# Side-chain changes at a nanobody interface with an archaeal HTH OST-type domain

The target was an HTH OST-type domain-containing protein from a Candidatus Bathyarchaeota archaeon, possibly a single domain of it, with the sequence: MIGAYAIQAALADGATSTFLSYQRAVQPALPSAPSFEELQRATFRDMVKEAYKALKAEGVKDRQMCDGQIFMWLHDAYGFKASRADFKRMLIRAAEEDPEIQVSRDRSGILYVKVRSR

The binder was a 121-residue nanobody (VHH), which started as: QVQLQESGGGLVQPGGSLRLSCAASGRTVSGNPMSWFRQAPGKEREFVAVAFAGGGSTFYADSVQGRFTVSRDDAKNTVYLQMNSLKPEDTAVYYCAIPRGVRGGRPYGYWGQGTQVTVSA

This is the structural model for those sequences.
Amino acid sequence: MIGAYAIQAALADGATSTFLSYQRAVQPALPSAPSFEELQRATFRDMVKEAYKALKAEGVKDRQMCDGQIFMWLHDAYGFKASRADFKRMLIRAAEEDPEIQVSRDRSGILYVKVRSR
Amino acid sequence: QVQLQESGGGLVQPGGSLRLSCAASGRTVSGNPMSWFRQAPGKEREFVAVAFAGGGSTFYADSVQGRFTVSRDDAKNTVYLQMNSLKPEDTAVYYCAIPRGVRGGRPYGYWGQGTQVTVSA
Repeated sequence: MIGAYAIQAALADGATSTFLSYQRAVQPALPSAPSFEELQRATFRDMVKEAYKALKAEGVKDRQMCDGQIFMWLHDAYGFKASRADFKRMLIRAAEEDPEIQVSRDRSGILYVKVRSR
Repeated sequence: QVQLQESGGGLVQPGGSLRLSCAASGRTVSGNPMSWFRQAPGKEREFVAVAFAGGGSTFYADSVQGRFTVSRDDAKNTVYLQMNSLKPEDTAVYYCAIPRGVRGGRPYGYWGQGTQVTVSA
């Protein structure tokens, strides 16, 4: 399940859909400004990079840097919530959007994350 | 060693506003995501907001979205939490933090001592 903060704003439910509609109506007149959904995705990319940095500083090796490790860190640090499947989709998209984020998949379907530091 | 010190807490009426500050030692703020947490009596500590480094994004708990604003002043090595439209359920001790997860059931990372916010008619 995608977490309420990052993804629910992009999904159509009652109060969240009203908020998203208002935000879109207020912001579309600024063509260079990012959409609300783009800001949510940028936030997730920031979260992934911070999780990776913290786990590396704690000694987690690249072969251990799996989606579960990243998820648990985000849950502990920011209360992040998502289904396992939704989280994997978010990681794949983050890697597509940001060349600093690399994601690979093993034969069991587990994703591994590497963040190239600047 | 990182030291974080919150200030600006107090008693305020519902609908009021309050600005919390978190002074950090060294150059802590410029390189780290700075977070706010709160803990009400008898409840678990809960995430409130985070401001990511380098002009990065902000992220808020649903319960405070639209009412609270986190900001940072890297030059002053300080983080702020502007709290508007305060409600009695916002009553808590507020902590500034750089969380690093949980070890053995306790929060790991750098945490301030906390500042009390009380919202009461």

The site lay on the target's helices, across a stretch from Ala42 to Glu58 and another from Met72 to Tyr78. It offered acidic side chains (Asp46, Glu50, Glu58, Asp76), the basic Lys53, the polar Thr43, and nonpolar or aromatic groups including Met47, Leu55, Trp73 and Tyr78. Residues are numbered sequentially along each chain, not by an antibody scheme.

Every structure here was computed, and every effect reflects how a predicted interface was rated, with nothing measured. Each candidate carried one or two swaps in the binder and was compared with the working design, the best up to that point. The starting nanobody had no reliably predicted binding position.

## Positions across the three binding loops

Tyr108 to Ser, in CDR3, was predicted to be neutral and was not kept. Replacing the aromatic ring with a small hydroxyl side chain left the binder's placement as uncertain as before.

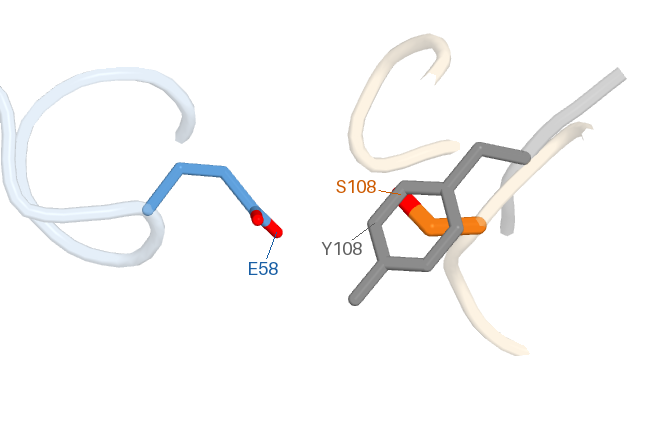
Tyr108 to Ser with target Glu58, showing the old side chain in gray, the new one in orange and target residues in blue, as in all close-ups. Dashes in these pictures mark polar contacts in a single prediction; the description keeps to bonds found in a majority of the models.

Ser35 to Val in CDR1, together with Val102 to Phe in CDR3, scored below the working design. Both swaps added hydrophobic bulk, but neither design docked convincingly, so no contact explained the decline.

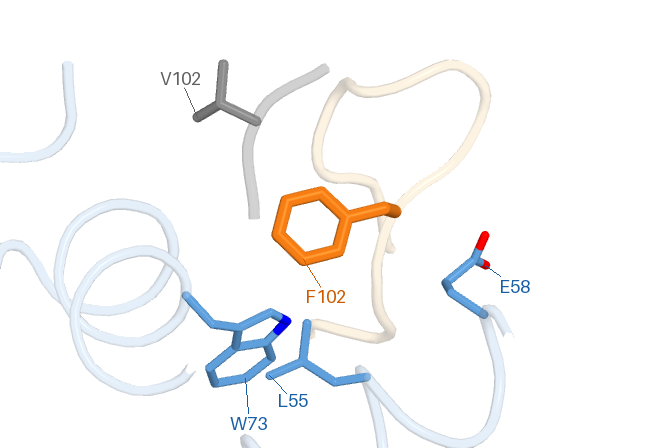
Val102 to Phe with target Leu55, Glu58 and Trp73, the old binder superposed on the new pose.

For Asn32 to Glu, in CDR1, predicted affinity hardly moved. The added negative charge did not settle the binder on the target, and Asn32 stayed.

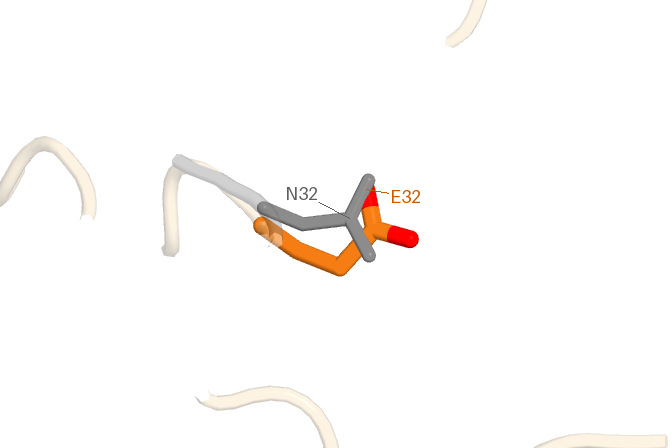
Asn32 to Glu, with no target residue near enough to be drawn.

The predicted effect of Phe52 to Leu, in CDR2, was negative. Leucine kept the position hydrophobic while giving up the flat ring, although without a dependable model of the complex the loss could not be traced to a contact.

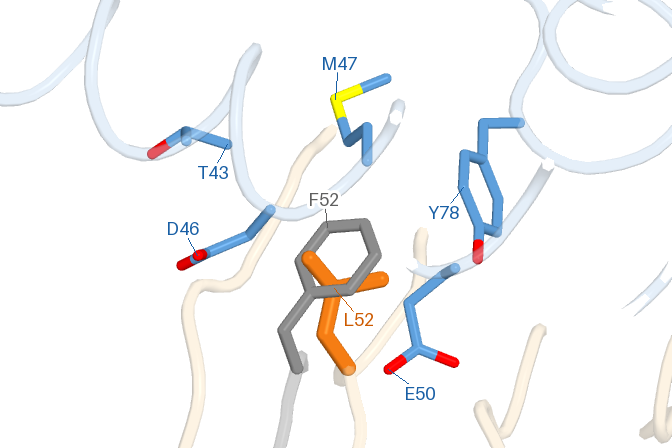
Phe52 to Leu with target Thr43, Asp46, Met47, Glu50 and Tyr78.

Combining Ser35 to Asn with Phe52 to Trp also lowered predicted affinity. Both side chains grew, the binding position remained unresolved, and their effects could not be separated.

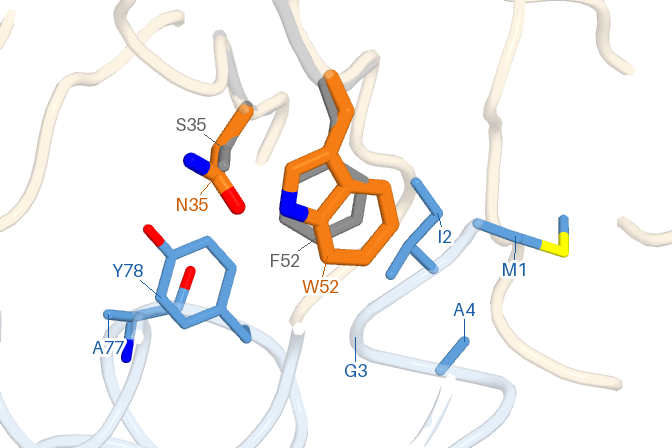
Phe52 to Trp and Ser35 to Asn with target Met1 through Ala4, Ala77 and Tyr78, the old binder superposed on the new pose.

Pro33 to Trp in CDR1, paired with Gly56 to Arg in CDR2, was predicted to be deleterious. Two compact residues gave way to large ones, and again there was no trustworthy interface from which to read a cause.

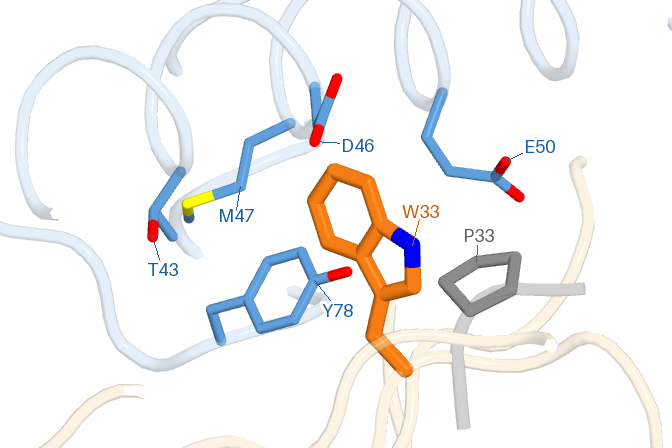
Pro33 to Trp with target Thr43, Asp46, Met47, Glu50 and Tyr78.

A candidate with Ser57 to Tyr in CDR2 and Val102 to Lys in CDR3 scored below the working design, which was still the starting sequence. Lysine might have been expected to suit an acidic site, but this pair yielded no well-defined complex.

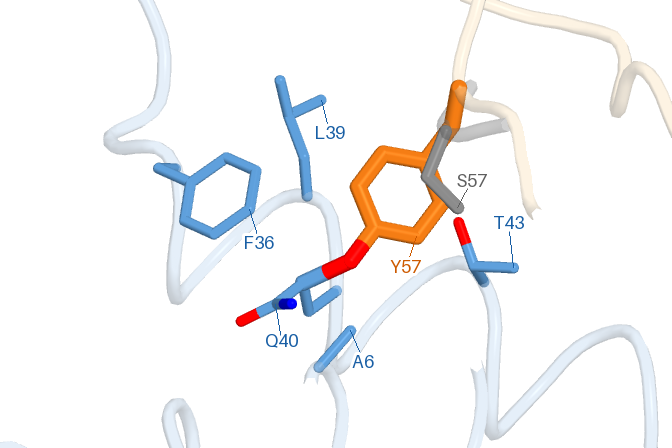
Ser57 to Tyr with target Ala6, Phe36, Leu39, Gln40 and Thr43, the old binder superposed on the new pose.

Val102 to Pro raised predicted affinity and entered the working design. The binder now had a confident placement, with Pro102 resting against the target's Trp73. Proline restricts the backbone and its ring sits well on aromatic faces, so it may have helped by shaping CDR3, by direct packing, or both. The phenylalanine and lysine tried here lacked that restraint, though each had come with a second swap.

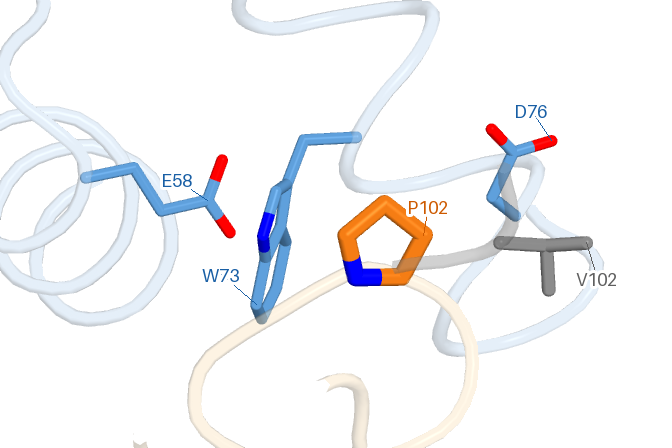
Val102 to Pro with target Glu58, Trp73 and Asp76.

## CDR1 and CDR2 around target Glu50

With Pro33 to Asp, predicted affinity fell steeply. The binder's Pro33 had lain against the target's Glu50, and after the swap the complex could no longer be placed reliably. A carboxylate beside that glutamate would probably be repelled and would be costly to shield from water.

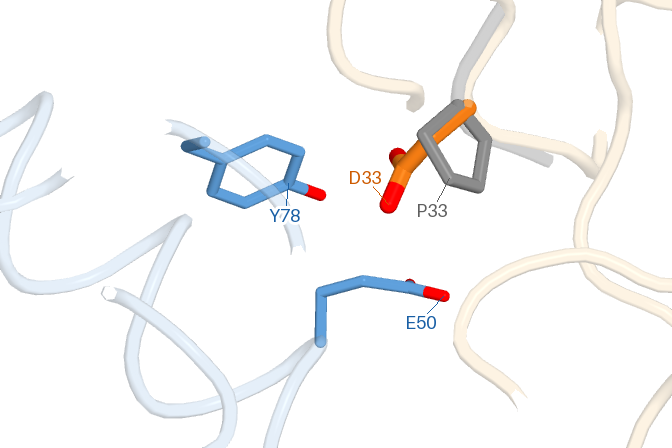
Pro33 to Asp with target Glu50 and Tyr78, the variant superposed on the earlier design's pose.

Phe52 to Tyr scored far below the working design. The binder's phenylalanine had been nestled among the target's Asp46, Met47, Glu50 and Tyr78, whereas the tyrosine variant lost its defined placement. Since the two differ only by a hydroxyl, the spot seemed to lack room or a suitable partner for that group. The earlier leucine result was also consistent with a close fit to phenylalanine, although it predated a reliable pose.

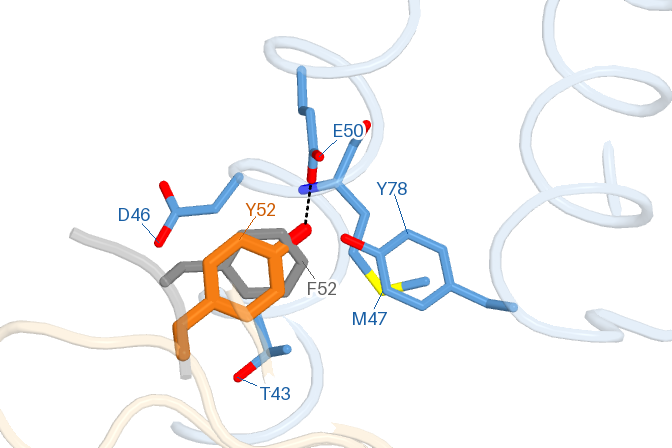
Phe52 to Tyr with target Thr43, Asp46, Met47, Glu50 and Tyr78.

Pro33 to Asn was predicted to be strongly deleterious. The packing against the target's Glu50 gave way to an uncertain complex, just as with aspartate. Asparagine is uncharged, so repulsion could not explain both results. More likely, a polar group of this size fitted poorly where a compact nonpolar residue had been.

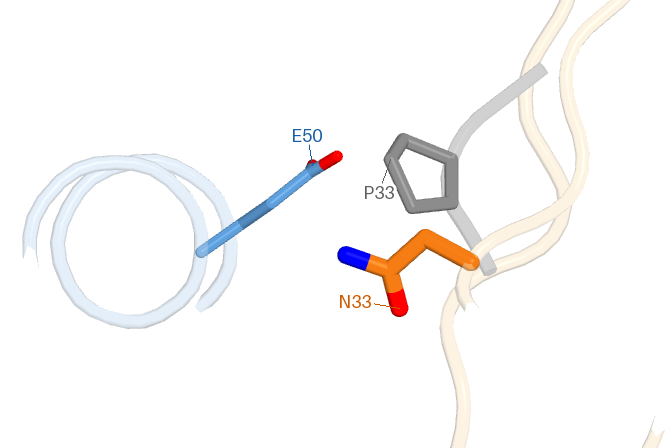
Pro33 to Asn with target Glu50.

The predicted effect of Gly31 to Thr with Pro33 to Ala, both in CDR1, was positive, and both were carried forward. The binder shifted on the target. Gly31 had only grazed the target's Lys53, but Thr31 formed a backbone hydrogen bond with it, while Ala33 maintained the packing on Glu50. Alanine fitted the apparent preference for a small nonpolar residue at position 33, though neither swap could be credited alone.

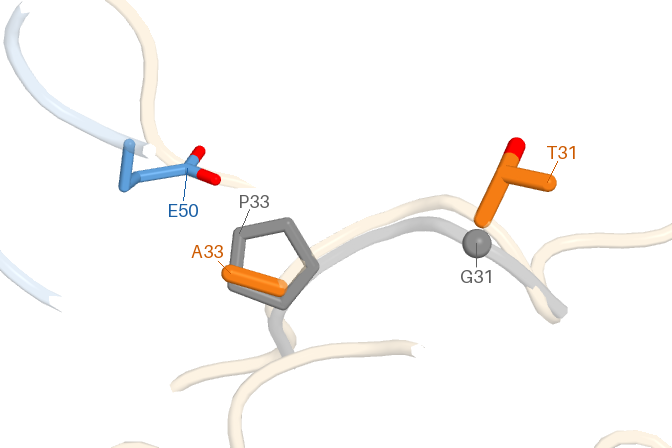
Pro33 to Ala and Gly31 to Thr with target Glu50.

## CDR2 beside target Thr43 and Asp46

Gly56 to Ala scored about level with the working design and was not adopted. The glycine had made only glancing contact with the target's Asp46, and in a shifted pose the alanine made no consistent contact at all. This position appeared to tolerate a methyl group without profiting from it.

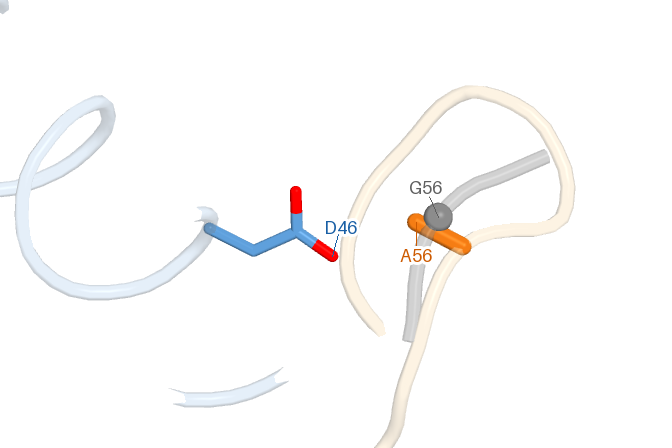
Gly56 to Ala with target Asp46.

Phe52 to Met together with Ser57 to Asp caused a large fall in predicted affinity. The binder's Ser57 had packed against the target's Thr43 and hydrogen-bonded to Thr43 and Asp46, with a backbone hydrogen bond to Asp46 as well. The variant had no dependable placement. Methionine removed the ring from the Phe52 patch and aspartate brought negative charge toward Asp46, so either could have been responsible.

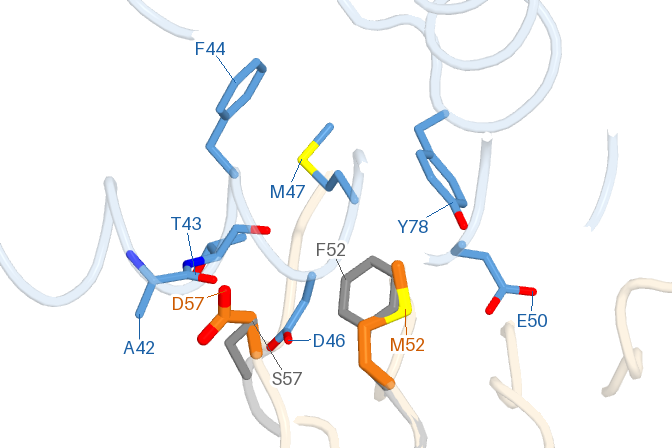
Phe52 to Met and Ser57 to Asp with target Ala42, Thr43, Phe44, Asp46, Met47, Glu50 and Tyr78, the variant superposed on the earlier design's pose.

Gly56 to Asp was predicted to be deleterious. Like alanine, the aspartate found no steady partner where glycine had brushed the target's Asp46. The binder moved, and although its Ser57 gained packing on Asp46, the backbone hydrogen bonds from Ser57 to Asp46 and from Thr31 to Lys53 were lost. Because alanine had been tolerated, the acidic side chain was a likelier cause than the loss of glycine's flexibility.

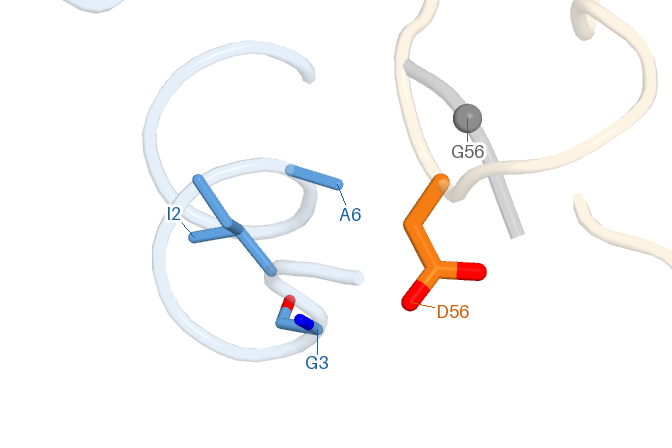
Gly56 to Asp with target Ile2, Gly3 and Ala6, the old binder superposed on the new pose.

For Ser57 to Arg, the predicted effect was strongly negative. Arginine could in principle have paired with the target's Asp46, yet the serine's hydrogen bonds to Thr43 and Asp46 were replaced by no confidently modelled interface. The position probably needed a short hydroxyl side chain that let the backbone approach the helix, a reading compatible with the paired tyrosine and aspartate candidates.

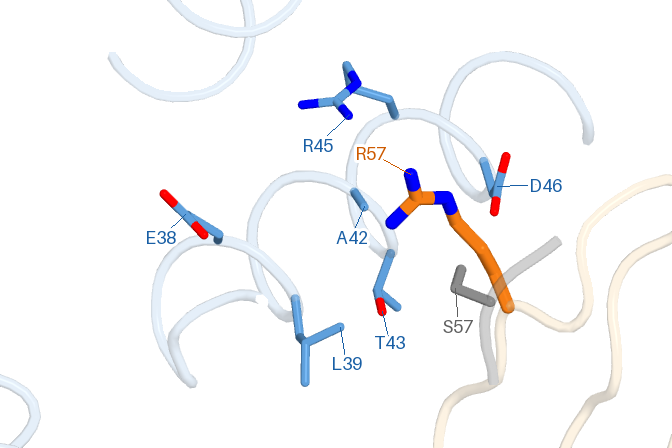
Ser57 to Arg with target Glu38, Leu39, Ala42, Thr43, Arg45 and Asp46, the variant superposed on the earlier design's pose.

Val50 to Phe with Ser57 to Leu, both in CDR2, scored far below the working design. The binder's Val50 had sat against the target's Tyr78, and the variant's binding position became uncertain. A phenyl ring may have crowded that tyrosine, while leucine could not reproduce the serine's side-chain hydrogen bonding. The share of each swap was unknown.

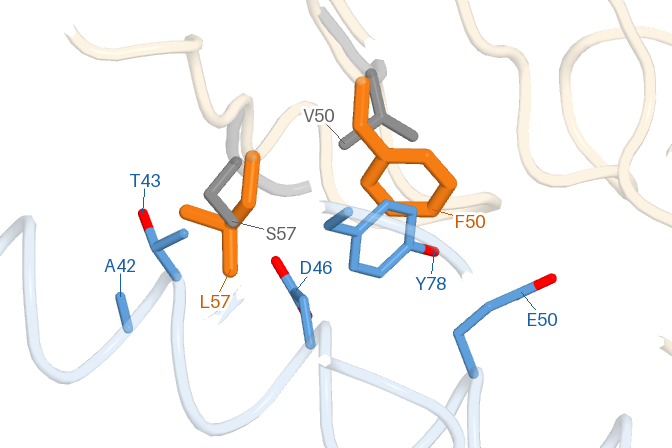
Ser57 to Leu and Val50 to Phe with target Ala42, Thr43, Asp46, Glu50 and Tyr78, the variant superposed on the earlier design's pose.

## CDR3 and the far end of CDR2

Predicted affinity dropped sharply with Thr58 to Lys in CDR2 and Gly101 to Ala in CDR3. The binder's position 58 only skimmed the target's Thr43 before and after. Gly101 had made a backbone hydrogen bond to the target's Glu58, whereas Ala101, in a shifted pose, packed against Leu55 and Glu58. The methyl group may have disturbed the loop's close approach, but an indirect effect of the lysine could not be excluded.

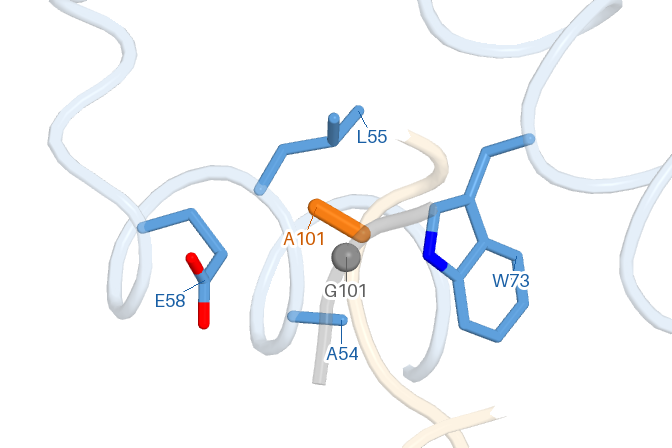
Gly101 to Ala with target Ala54, Leu55, Glu58 and Trp73.

Phe59 to Leu, in CDR2, was predicted to be beneficial and was kept. Phenylalanine had packed on the target's Thr43, Met47 and Tyr78, and leucine retained Met47 and Tyr78 while releasing Thr43. As the binder shifted, its CDR3 residue Arg100 gained a salt bridge with the target's Glu50 and packing on Ala54, although it also came near the like-charged Lys53. The smaller hydrophobic side chain may thus have helped by letting the whole binder sit differently.

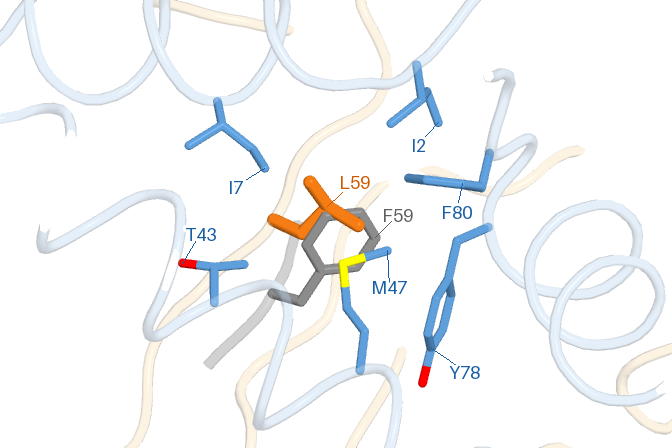
Phe59 to Leu with target Ile2, Ile7, Thr43, Met47, Tyr78 and Phe80.

## The assembled interface

The best design combined Gly31 to Thr, Pro33 to Ala, Phe59 to Leu and Val102 to Pro. It scored far above the starting nanobody and had a confidently predicted interface.

Its sequence was: QVQLQESGGGLVQPGGSLRLSCAASGRTVSTNAMSWFRQAPGKEREFVAVAFAGGGSTLYADSVQGRFTVSRDDAKNTVYLQMNSLKPEDTAVYYCAIPRGPRGGRPYGYWGQGTQVTVSA

In this model the binder's Gly101 made its backbone hydrogen bond to the target's Trp73, and Arg103 packed against Asp76 and formed a salt bridge with it. Pro102 was no longer among the clear contacts, which suggested that its lasting role lay in loop shape.

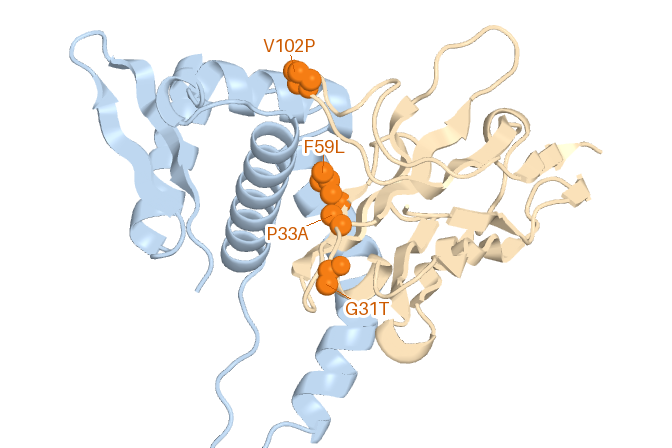
The whole final complex, with the target in pale blue, the binder in pale orange and side chains that differ from the start as orange spheres.

## What this target wants from a binder

The predictions favored a closely fitted hydrophobic center. The binder's Phe52 lay among the target's Asp46, Met47, Glu50 and Tyr78, while Val50, Leu59 and the framework residue Phe47 gathered on Tyr78. Phenylalanine was preferred at binder position 52, leucine over phenylalanine at 59, and a small nonpolar residue at 33, against the target's Glu50.

Around that center, the models favored Ser57 for hydrogen bonding to the target's Thr43 and Asp46, and a backbone at position 31 within reach of Lys53. In CDR3 they favored proline at 102, probably with glycine at 101. Arg100 and Arg103 supplied positive charge opposite the target's Glu50 and Asp76, although neither was varied.

The predictions argued against aspartate or asparagine at binder position 33, an added hydroxyl at 52, aspartate at 56 and arginine at 57. Other enlargements at 50, 57 and 101 fared poorly but were tried only in pairs. Even on this acidic surface, a complementary charge appeared useful only where the side chain also had room to fit.